The chemical problem at this site on ORF030 was how to cover a surface that is both greasy and charged. Aromatic rings from its helices and loops lie among acidic and basic side chains, so a binder has to shield nonpolar surface from water without stranding a charge in the process.

The target sequence was: MPLQLKSIDYKKLEDYIENLDDYRRELKFREYEILSNHEPINPEGGRPNIVGRPTEDQVIKLNRDHLYRRLYDVVKGTEEYLSQCDEFALELFRLKYWDKPADCNTWDNIAERYHYSKTSILRWRNAQLDKLAKKIGYL

The starting design, a minibinder of 74 residues, was: SKEEERIKRKLIKKLIKTHKQTLKQLIKTGASGDAIRTARLNIIFGQRHLPIFTVDDLKDQVRLAQKILKKALQ

Predicted complex (target, then binder):
Amino acid sequence: MPLQLKSIDYKKLEDYIENLDDYRRELKFREYEILSNHEPINPEGGRPNIVGRPTEDQVIKLNRDHLYRRLYDVVKGTEEYLSQCDEFALELFRLKYWDKPADCNTWDNIAERYHYSKTSILRWRNAQLDKLAKKIGYL
Amino acid sequence: SKEEERIKRKLIKKLIKTHKQTLKQLIKTGASGDAIRTARLNIIFGQRHLPIFTVDDLKDQVRLAQKILKKALQ
């Protein structure tokens, strides 16, 4: 039986779109924490490569960390979702979540500007957030 | 239901046609870039996003689209 998203879930999914840059920074910071707080450097020169691309051993260490994995799924799933959005979706997200111009930063304002009912825009929004939830494995 | 889906498809086609007529008129009369962009986005919305709406929502959208077209023809 599929779980249904609730109001609080939709608010969190909106947060991922709105604050994607914050989540990108958290992912990078967690990566740094994990790779900087590892076992002593092995005698064969298996030093962590903190700069650039992780080695195979570093990738294994990252994937064992539950917080890193969650942040990774959120960031990469959101990026993939946004890369598949059409011009209409990206414009509405720009208005509501990123640029937020004073005269067009609420769903009421956006609906009025584009001549859609508020009910229709909110249903469209939740359909987009359902797609995002799938990309990140939210439920 | 089959009947509800048939009604939706007819309403969506009418909505898209109406917005395409608005876009054509706005280009012909040299309307602002914002007006032309809005008409284009309305077509995309109808083509890609409206199947999730109810029959009543789609009826409301068609009425609004016809109002917009009437205004553009003035």
């Amino acid at each position: 039986m599929p779980l249904q998203l609730k109001s609080i879930d939709y608010k969190k999914l909106e947060d991922y779109i709105e604050n994607l840059d914050d989540y990108r920074r958290e992912l990078k910071f967690r990566e740094y924490e994990i790779l900087s707080n590892h076992e002593p450097i092995n005698p064969e020169g298996g030093r962590p490569n903190i700069v650039g691309r992780p080695t195979e051993d570093q990738v294994i260490k990252l994937n064992r960390d539950h917080l890193y994995r969650r942040l990774y799924d959120v960031v990469k799933g959101t990026e993939e979702y946004l890369s598949q959005c059409d011009e209409f979706a990206l414009e509405l997200f720009r208005l509501k979540y990123w640029d937020k111009p004073a005269d067009c930063n609420t769903w009421d304002n956006i609906a009025e500007r584009y001549h859609y009912s508020k009910t229709s825009i909110l249903r469209w929004r939740n359909a987009q957030l359902d797609k995002l939830a799938k990309k990140i494995g939210y439920l | 239901s089959k009947e509800e889906e048939r009604i939706k498809r007819k309403l969506i086609k009418k909505l898209i046609k109406t917005h395409k007529q608005t876009l054509k008129q706005l280009i012909k009369t040299g309307a602002s870039g914002d007006a032309i962009r809005t008409a284009r986005l309305n077509i995309i919305f109808g083509q890609r996003h409206l199947p999730i709406f109810t029959v009543d929502d789609l009826k409301d959208q068609v009425r609004l689209a016809q109002k917009i077209l009437k205004k553009a023809l003035q």

All structures and binding effects described here were computed, and none was measured. Each variant was made from the template, meaning the best design up to that point, and was compared with it. Swaps were always in the binder, and every residue numbered above 74 belongs to the target.

The first variant combined F53→A, in a loop, with D57→Q, in helix 3, and came out behind in the prediction. It gave up an aromatic ring and a negative charge. Neither it nor the starting design could be placed reliably on the target, so contacts could not explain the loss.

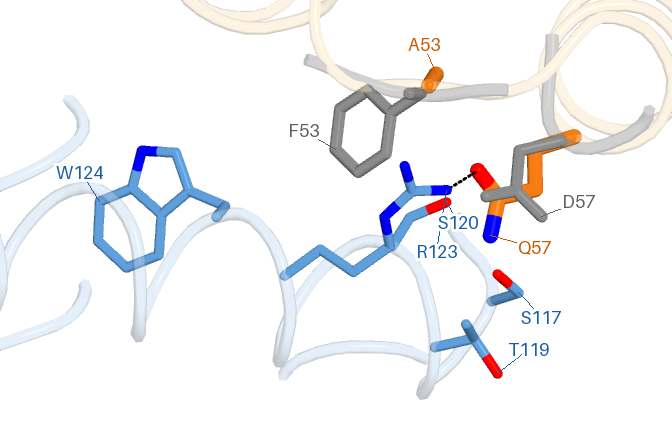
F53→A and D57→Q near target S120, R123 and W124, with old side chains in gray, new ones in orange and target residues in blue. Only one of the repeated predictions is pictured each time, with dashes for its possible hydrogen bonds; the text goes by what most predictions agree on, which may be fewer bonds.

With N42→F in helix 2 and D57→S, predicted affinity was lower. A small amide had become a bulky ring and an acid had become a hydroxyl, but the binding geometry remained uncertain and neither swap could be singled out.

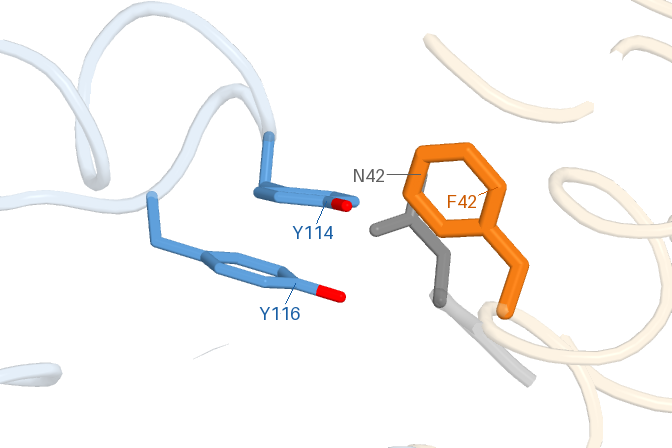
N42→F beside target Y114 and Y116.

D57→E and Q61→A, both in helix 3, left the prediction about where it was. Lengthening the acid and trimming the glutamine produced no dependable model of the complex, and the starting design remained the template.

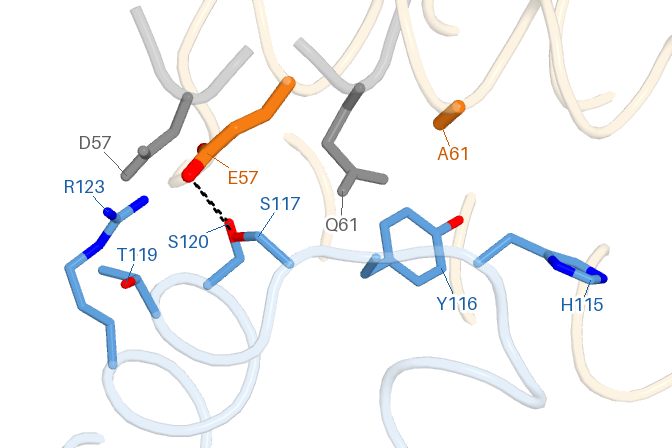
D57→E and Q61→A with target H115, Y116, S120 and R123.

F45→D, alone in helix 2, was disfavored by the calculation. A carboxylate is much more costly to take out of water than a phenyl ring, so the position may have needed a nonpolar side chain, although there was no trustworthy structure to check this against.

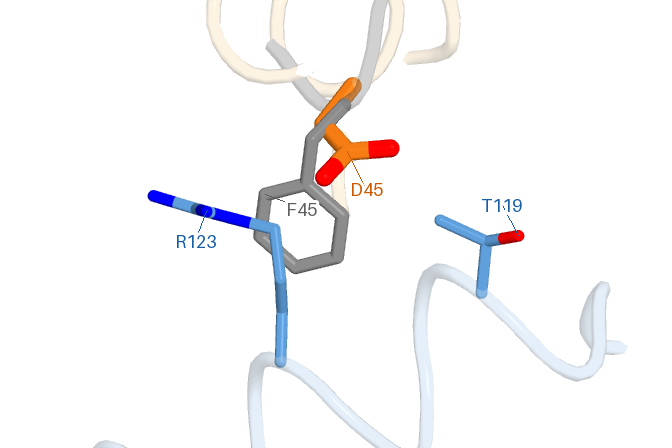
F45→D near target T119 and R123, with the old binder superimposed on the new pose.

The variant with R48→N and I52→V, both in helix 2, came out ahead. The binder now had a well-defined placement, with N48 hydrogen-bonded to target D86 and V52 resting against target R123 and W124. The shorter side chains may have let the helix seat more closely, but there were no reliable earlier contacts for comparison and the credit could not be divided. Both swaps entered the template.

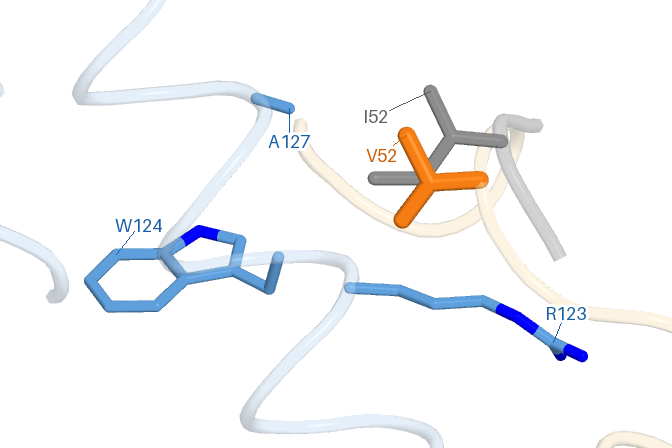
I52→V among target R123, W124 and A127.

On this template, D57→E made little difference to predicted affinity. The aspartate had formed a salt bridge with target R123 and a hydrogen bond to target S120. Glutamate, a methylene longer, kept only the salt bridge, which suggested that the hydrogen bond added little. D57 stayed.

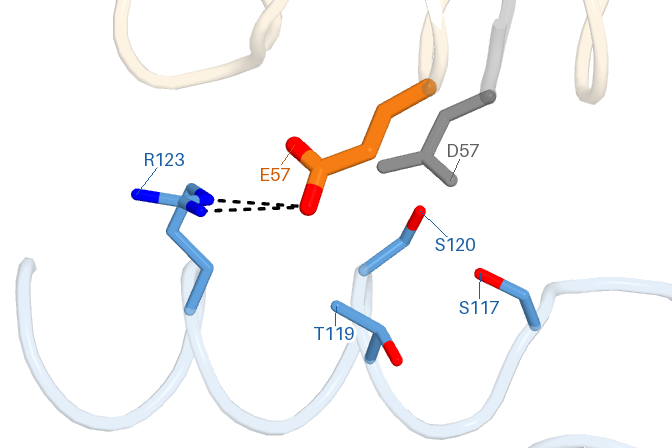
D57→E next to target S117, S120 and R123.

R40→K with L41→K, neighbors in helix 2, fell far behind in the prediction. In the template, R40 paired with target E87, while L41 nestled among target E87, F88, E91 and Y114. With the lysines, the binder no longer had a credible position on the target. The swap at 40 preserved the charge, so the likelier cause was at 41, where an ammonium group would have had to shed water beside aromatic rings. The nearby acids apparently did not compensate.

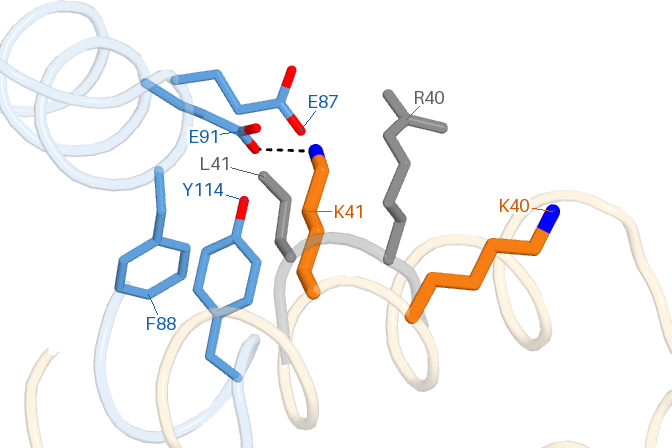
R40→K and L41→K with target E87, F88, E91 and Y114.

Pairing D57→E with L64→V in helix 3 gave a computed result level with the template. E57 again held the salt bridge to target R123 without the hydrogen bond to S120, and valine still reached target H115 as leucine had. Binder I44 and H49 lost touch with target F88 at no evident net cost. Neither swap was kept.

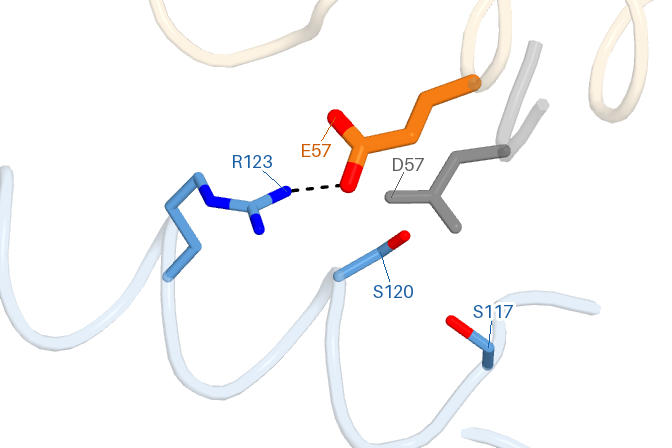
D57→E facing target S117, S120 and R123.

F45→M in helix 2 and I68→V in helix 3 were together expected to help. Both positions kept their target partners, F88 and Y116 for residue 45 and H115 for residue 68. Elsewhere, binder V52 gained contact with target A127, H49 left target F88, and Q61 lost a hydrogen bond to the backbone of target H115. A flexible methionine might fit between aromatic rings more easily than a rigid phenylalanine, but the contacts did not establish this or separate the swaps. Both were carried forward.

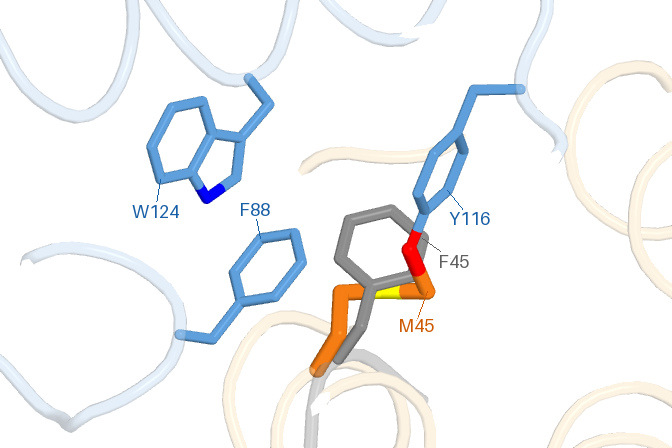
F45→M among target F88, Y116 and W124.

After the single swap T38→I in helix 2, predicted affinity was much higher. Threonine had touched only target Y114, whereas isoleucine lay against both R113 and Y114. Both side chains branch at the beta carbon, but isoleucine has an ethyl group in place of the hydroxyl. The gain probably came from covering more of the tyrosine ring and the hydrocarbon stem of the arginine with nonpolar surface. Binder H49 also moved against target D86, and V52 parted from target R123. I38 joined the template.

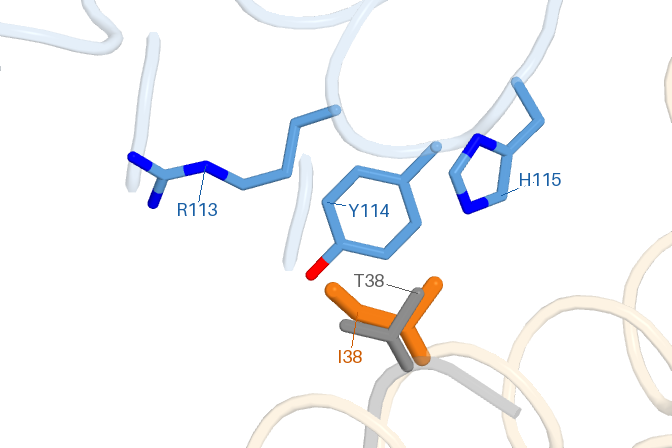
T38→I beside target R113, Y114 and H115.

V52→E in helix 2, made with Q61→Y in helix 3, was strongly disfavored by the calculation. E52 kept valine's contact with target A127 and added a hydrogen bond to Q128 and a salt bridge with K131. Y61 stayed against target Y116 but replaced glutamine's hydrogen bond to S120 with simple contact. Meanwhile, binder H49 lost its hydrogen bond to target Q128, and F53 came away from target S120. The bulky tyrosine may have crowded this region, though its effect was not isolated. The new salt bridge was not enough to carry the variant.

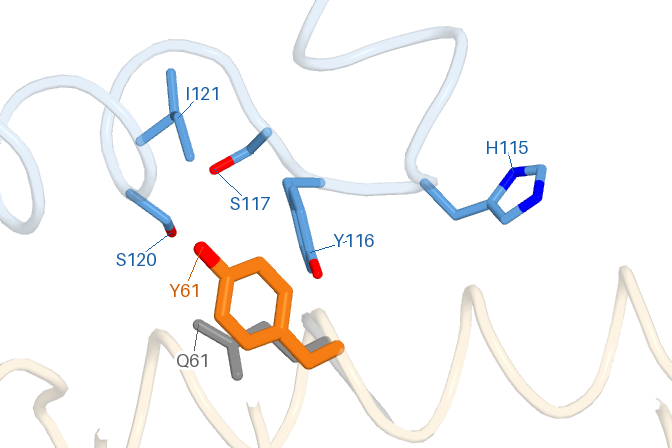
Q61→Y with target H115, Y116, S117 and S120.

The combination of R40→K and L41→I was expected to hurt. K40 found no lasting partner in place of arginine's salt bridge with target E87, while I41 met the same target residues as leucine. The hydrogen bond from binder H49 to target Q128 was lost, as was the close fit of D57 against target R123. Either swap could have been responsible. Isoleucine branches nearer the backbone than leucine and may have filled the same space less well.

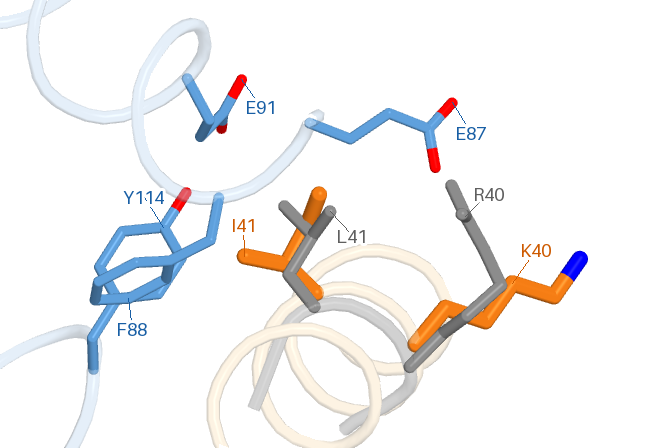
R40→K and L41→I near target E87, F88, E91 and Y114.

F53→L, the only change in the next variant, came out behind in the prediction. From the binder's loop, phenylalanine had leaned on target S120 and W124, whereas leucine touched S120 and R123. Binder M45 picked up W124, T54 reached R123 and Q61 bonded to the backbone of target H115, while D57 sat less closely against R123 and L64 left H115. The added contacts did not make up the difference, suggesting that an aromatic ring suited the target's tryptophan better than a smaller aliphatic group. F53 was retained.

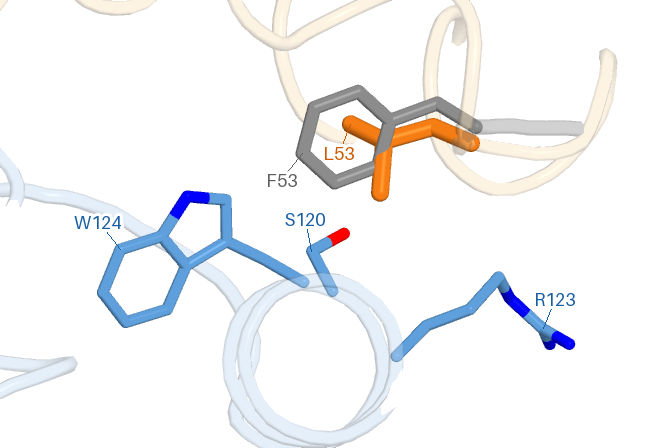
F53→L alongside target S120, R123 and W124.

For I44→V in helix 2 with F53→A, predicted affinity was far lower. V44 kept isoleucine's contacts with target D86 and E87 and added F88, which binder H49 also reached. A53, however, was too short to hold on to target S120 or W124. Binder N42 and D57 loosened against target Y116 and R123, respectively, and H49 lost its bond to target Q128. Given the result with leucine, removal of the ring at 53 was the more plausible cause, although valine may have contributed.

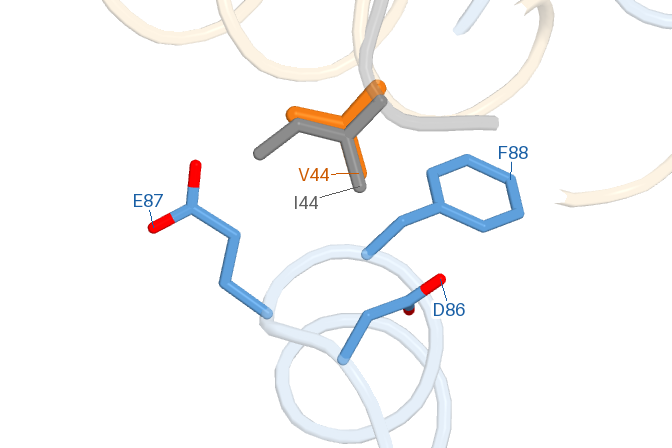
I44→V by target D86, E87 and F88.

R40→T and H49→N, both in helix 2, were roughly neutral in the calculation. Neither new side chain engaged the target consistently, although R40 had bridged to target E87 and H49 had hydrogen-bonded to target D86, W124 and Q128. Such polar contacts may be worth little more than the bonds to water that they replace. A close approach of like charges, binder R37 and target R94, also disappeared and could have offset a loss. The template was unchanged.

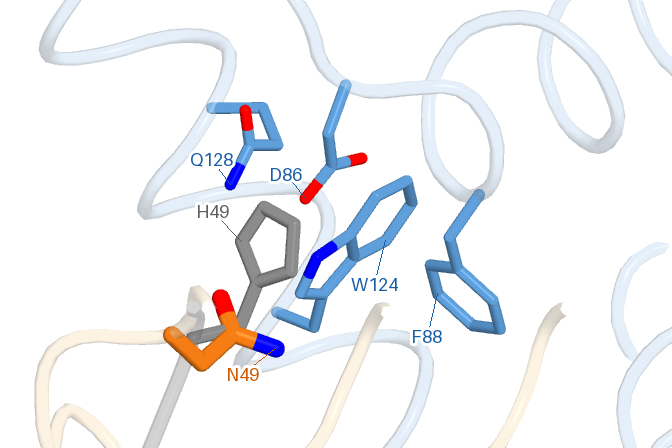
H49→N with target D86, F88, W124 and Q128.

R37→K and V52→D, toward opposite ends of helix 2, were favored by the calculation. K37 kept the salt bridge with target E91 and remained near R94, but lacked arginine's hydrogen bond to Y114. Where valine had touched only target A127, D52 also lay against W124, hydrogen-bonded to Q128 and formed a salt bridge with K131. Binder H49 gave up its own bond to Q128, T54 reached target R123, and D57 settled against target S120 with a hydrogen bond.

An acid facing the target's lysine was a reasonable explanation, though K37 was not tested separately. E52 had made similar polar contacts in a variant that fared much worse, so either the shorter acid fitted better or Y61 had masked a benefit. K37 and D52 passed into the template.

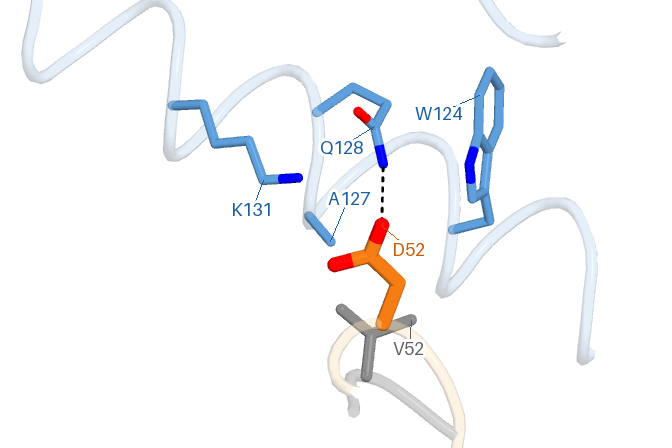
V52→D among target W124, A127, Q128 and K131.

R40→N together with M45→L was expected to hurt considerably. N40 lost the salt bridge to target E87, L45 contacted target F88 and Y116 just as methionine had, and binder K37 drew up against target E91. These changes did not account for so large a drop. Since the same salt bridge had been lost without net cost in the T40 variant, suspicion fell on the fit of branched leucine between the rings. Asparagine, a poor helix former, could also have played a part. Neither swap was adopted.

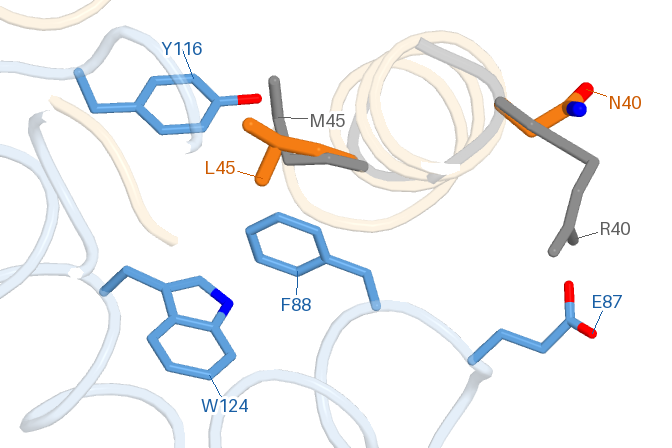
R40→N and M45→L with target E87, F88, Y116 and W124.

The best design overall was therefore the template carrying R37→K, T38→I, F45→M, R48→N, I52→D (by way of valine) and I68→V. It came out far ahead of the starting design in the prediction, and its interface was modelled with confidence.

Its sequence was: SKEEERIKRKLIKKLIKTHKQTLKQLIKTGASGDAIKIARLNIIMGQNHLPDFTVDDLKDQVRLAQKVLKKALQ

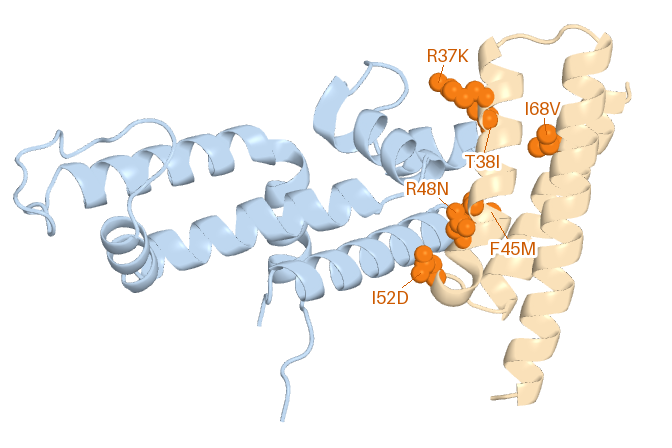
The whole final complex, with the target in pale blue, the binder in pale orange and side chains that differ from the start as orange spheres.

For this target, the predictions favored a binder that laid a nonpolar stripe of helix 2 across target F88, Y114 and Y116, with isoleucine at 38, leucine at 41 and methionine at 45, and that set phenylalanine at loop position 53 against target W124. The evidence was most direct for I38 and F53, where single swaps isolated the effect. The preferences for L41 and M45 were inferred mainly from paired swaps. On helix 3, aliphatic side chains at 64 and 68 covered target H115, and valine appeared sufficient at either.

Around that core, the favored design matched the target's polar groups. It placed aspartate at 52 by target Q128 and K131, an acid at 57 by R123 (either length served), a base at 37 by E91, and asparagines at 42 and 48 within hydrogen-bonding reach of Y116 and D86, respectively. Binder R40 and H49 looked more negotiable, since they could be replaced together with little predicted effect. The calculations argued against losing the ring at 53 or putting a charge at 45 and, with the caution owed to paired swaps, against lysine or isoleucine at 41, leucine at 45 and tyrosine at 61.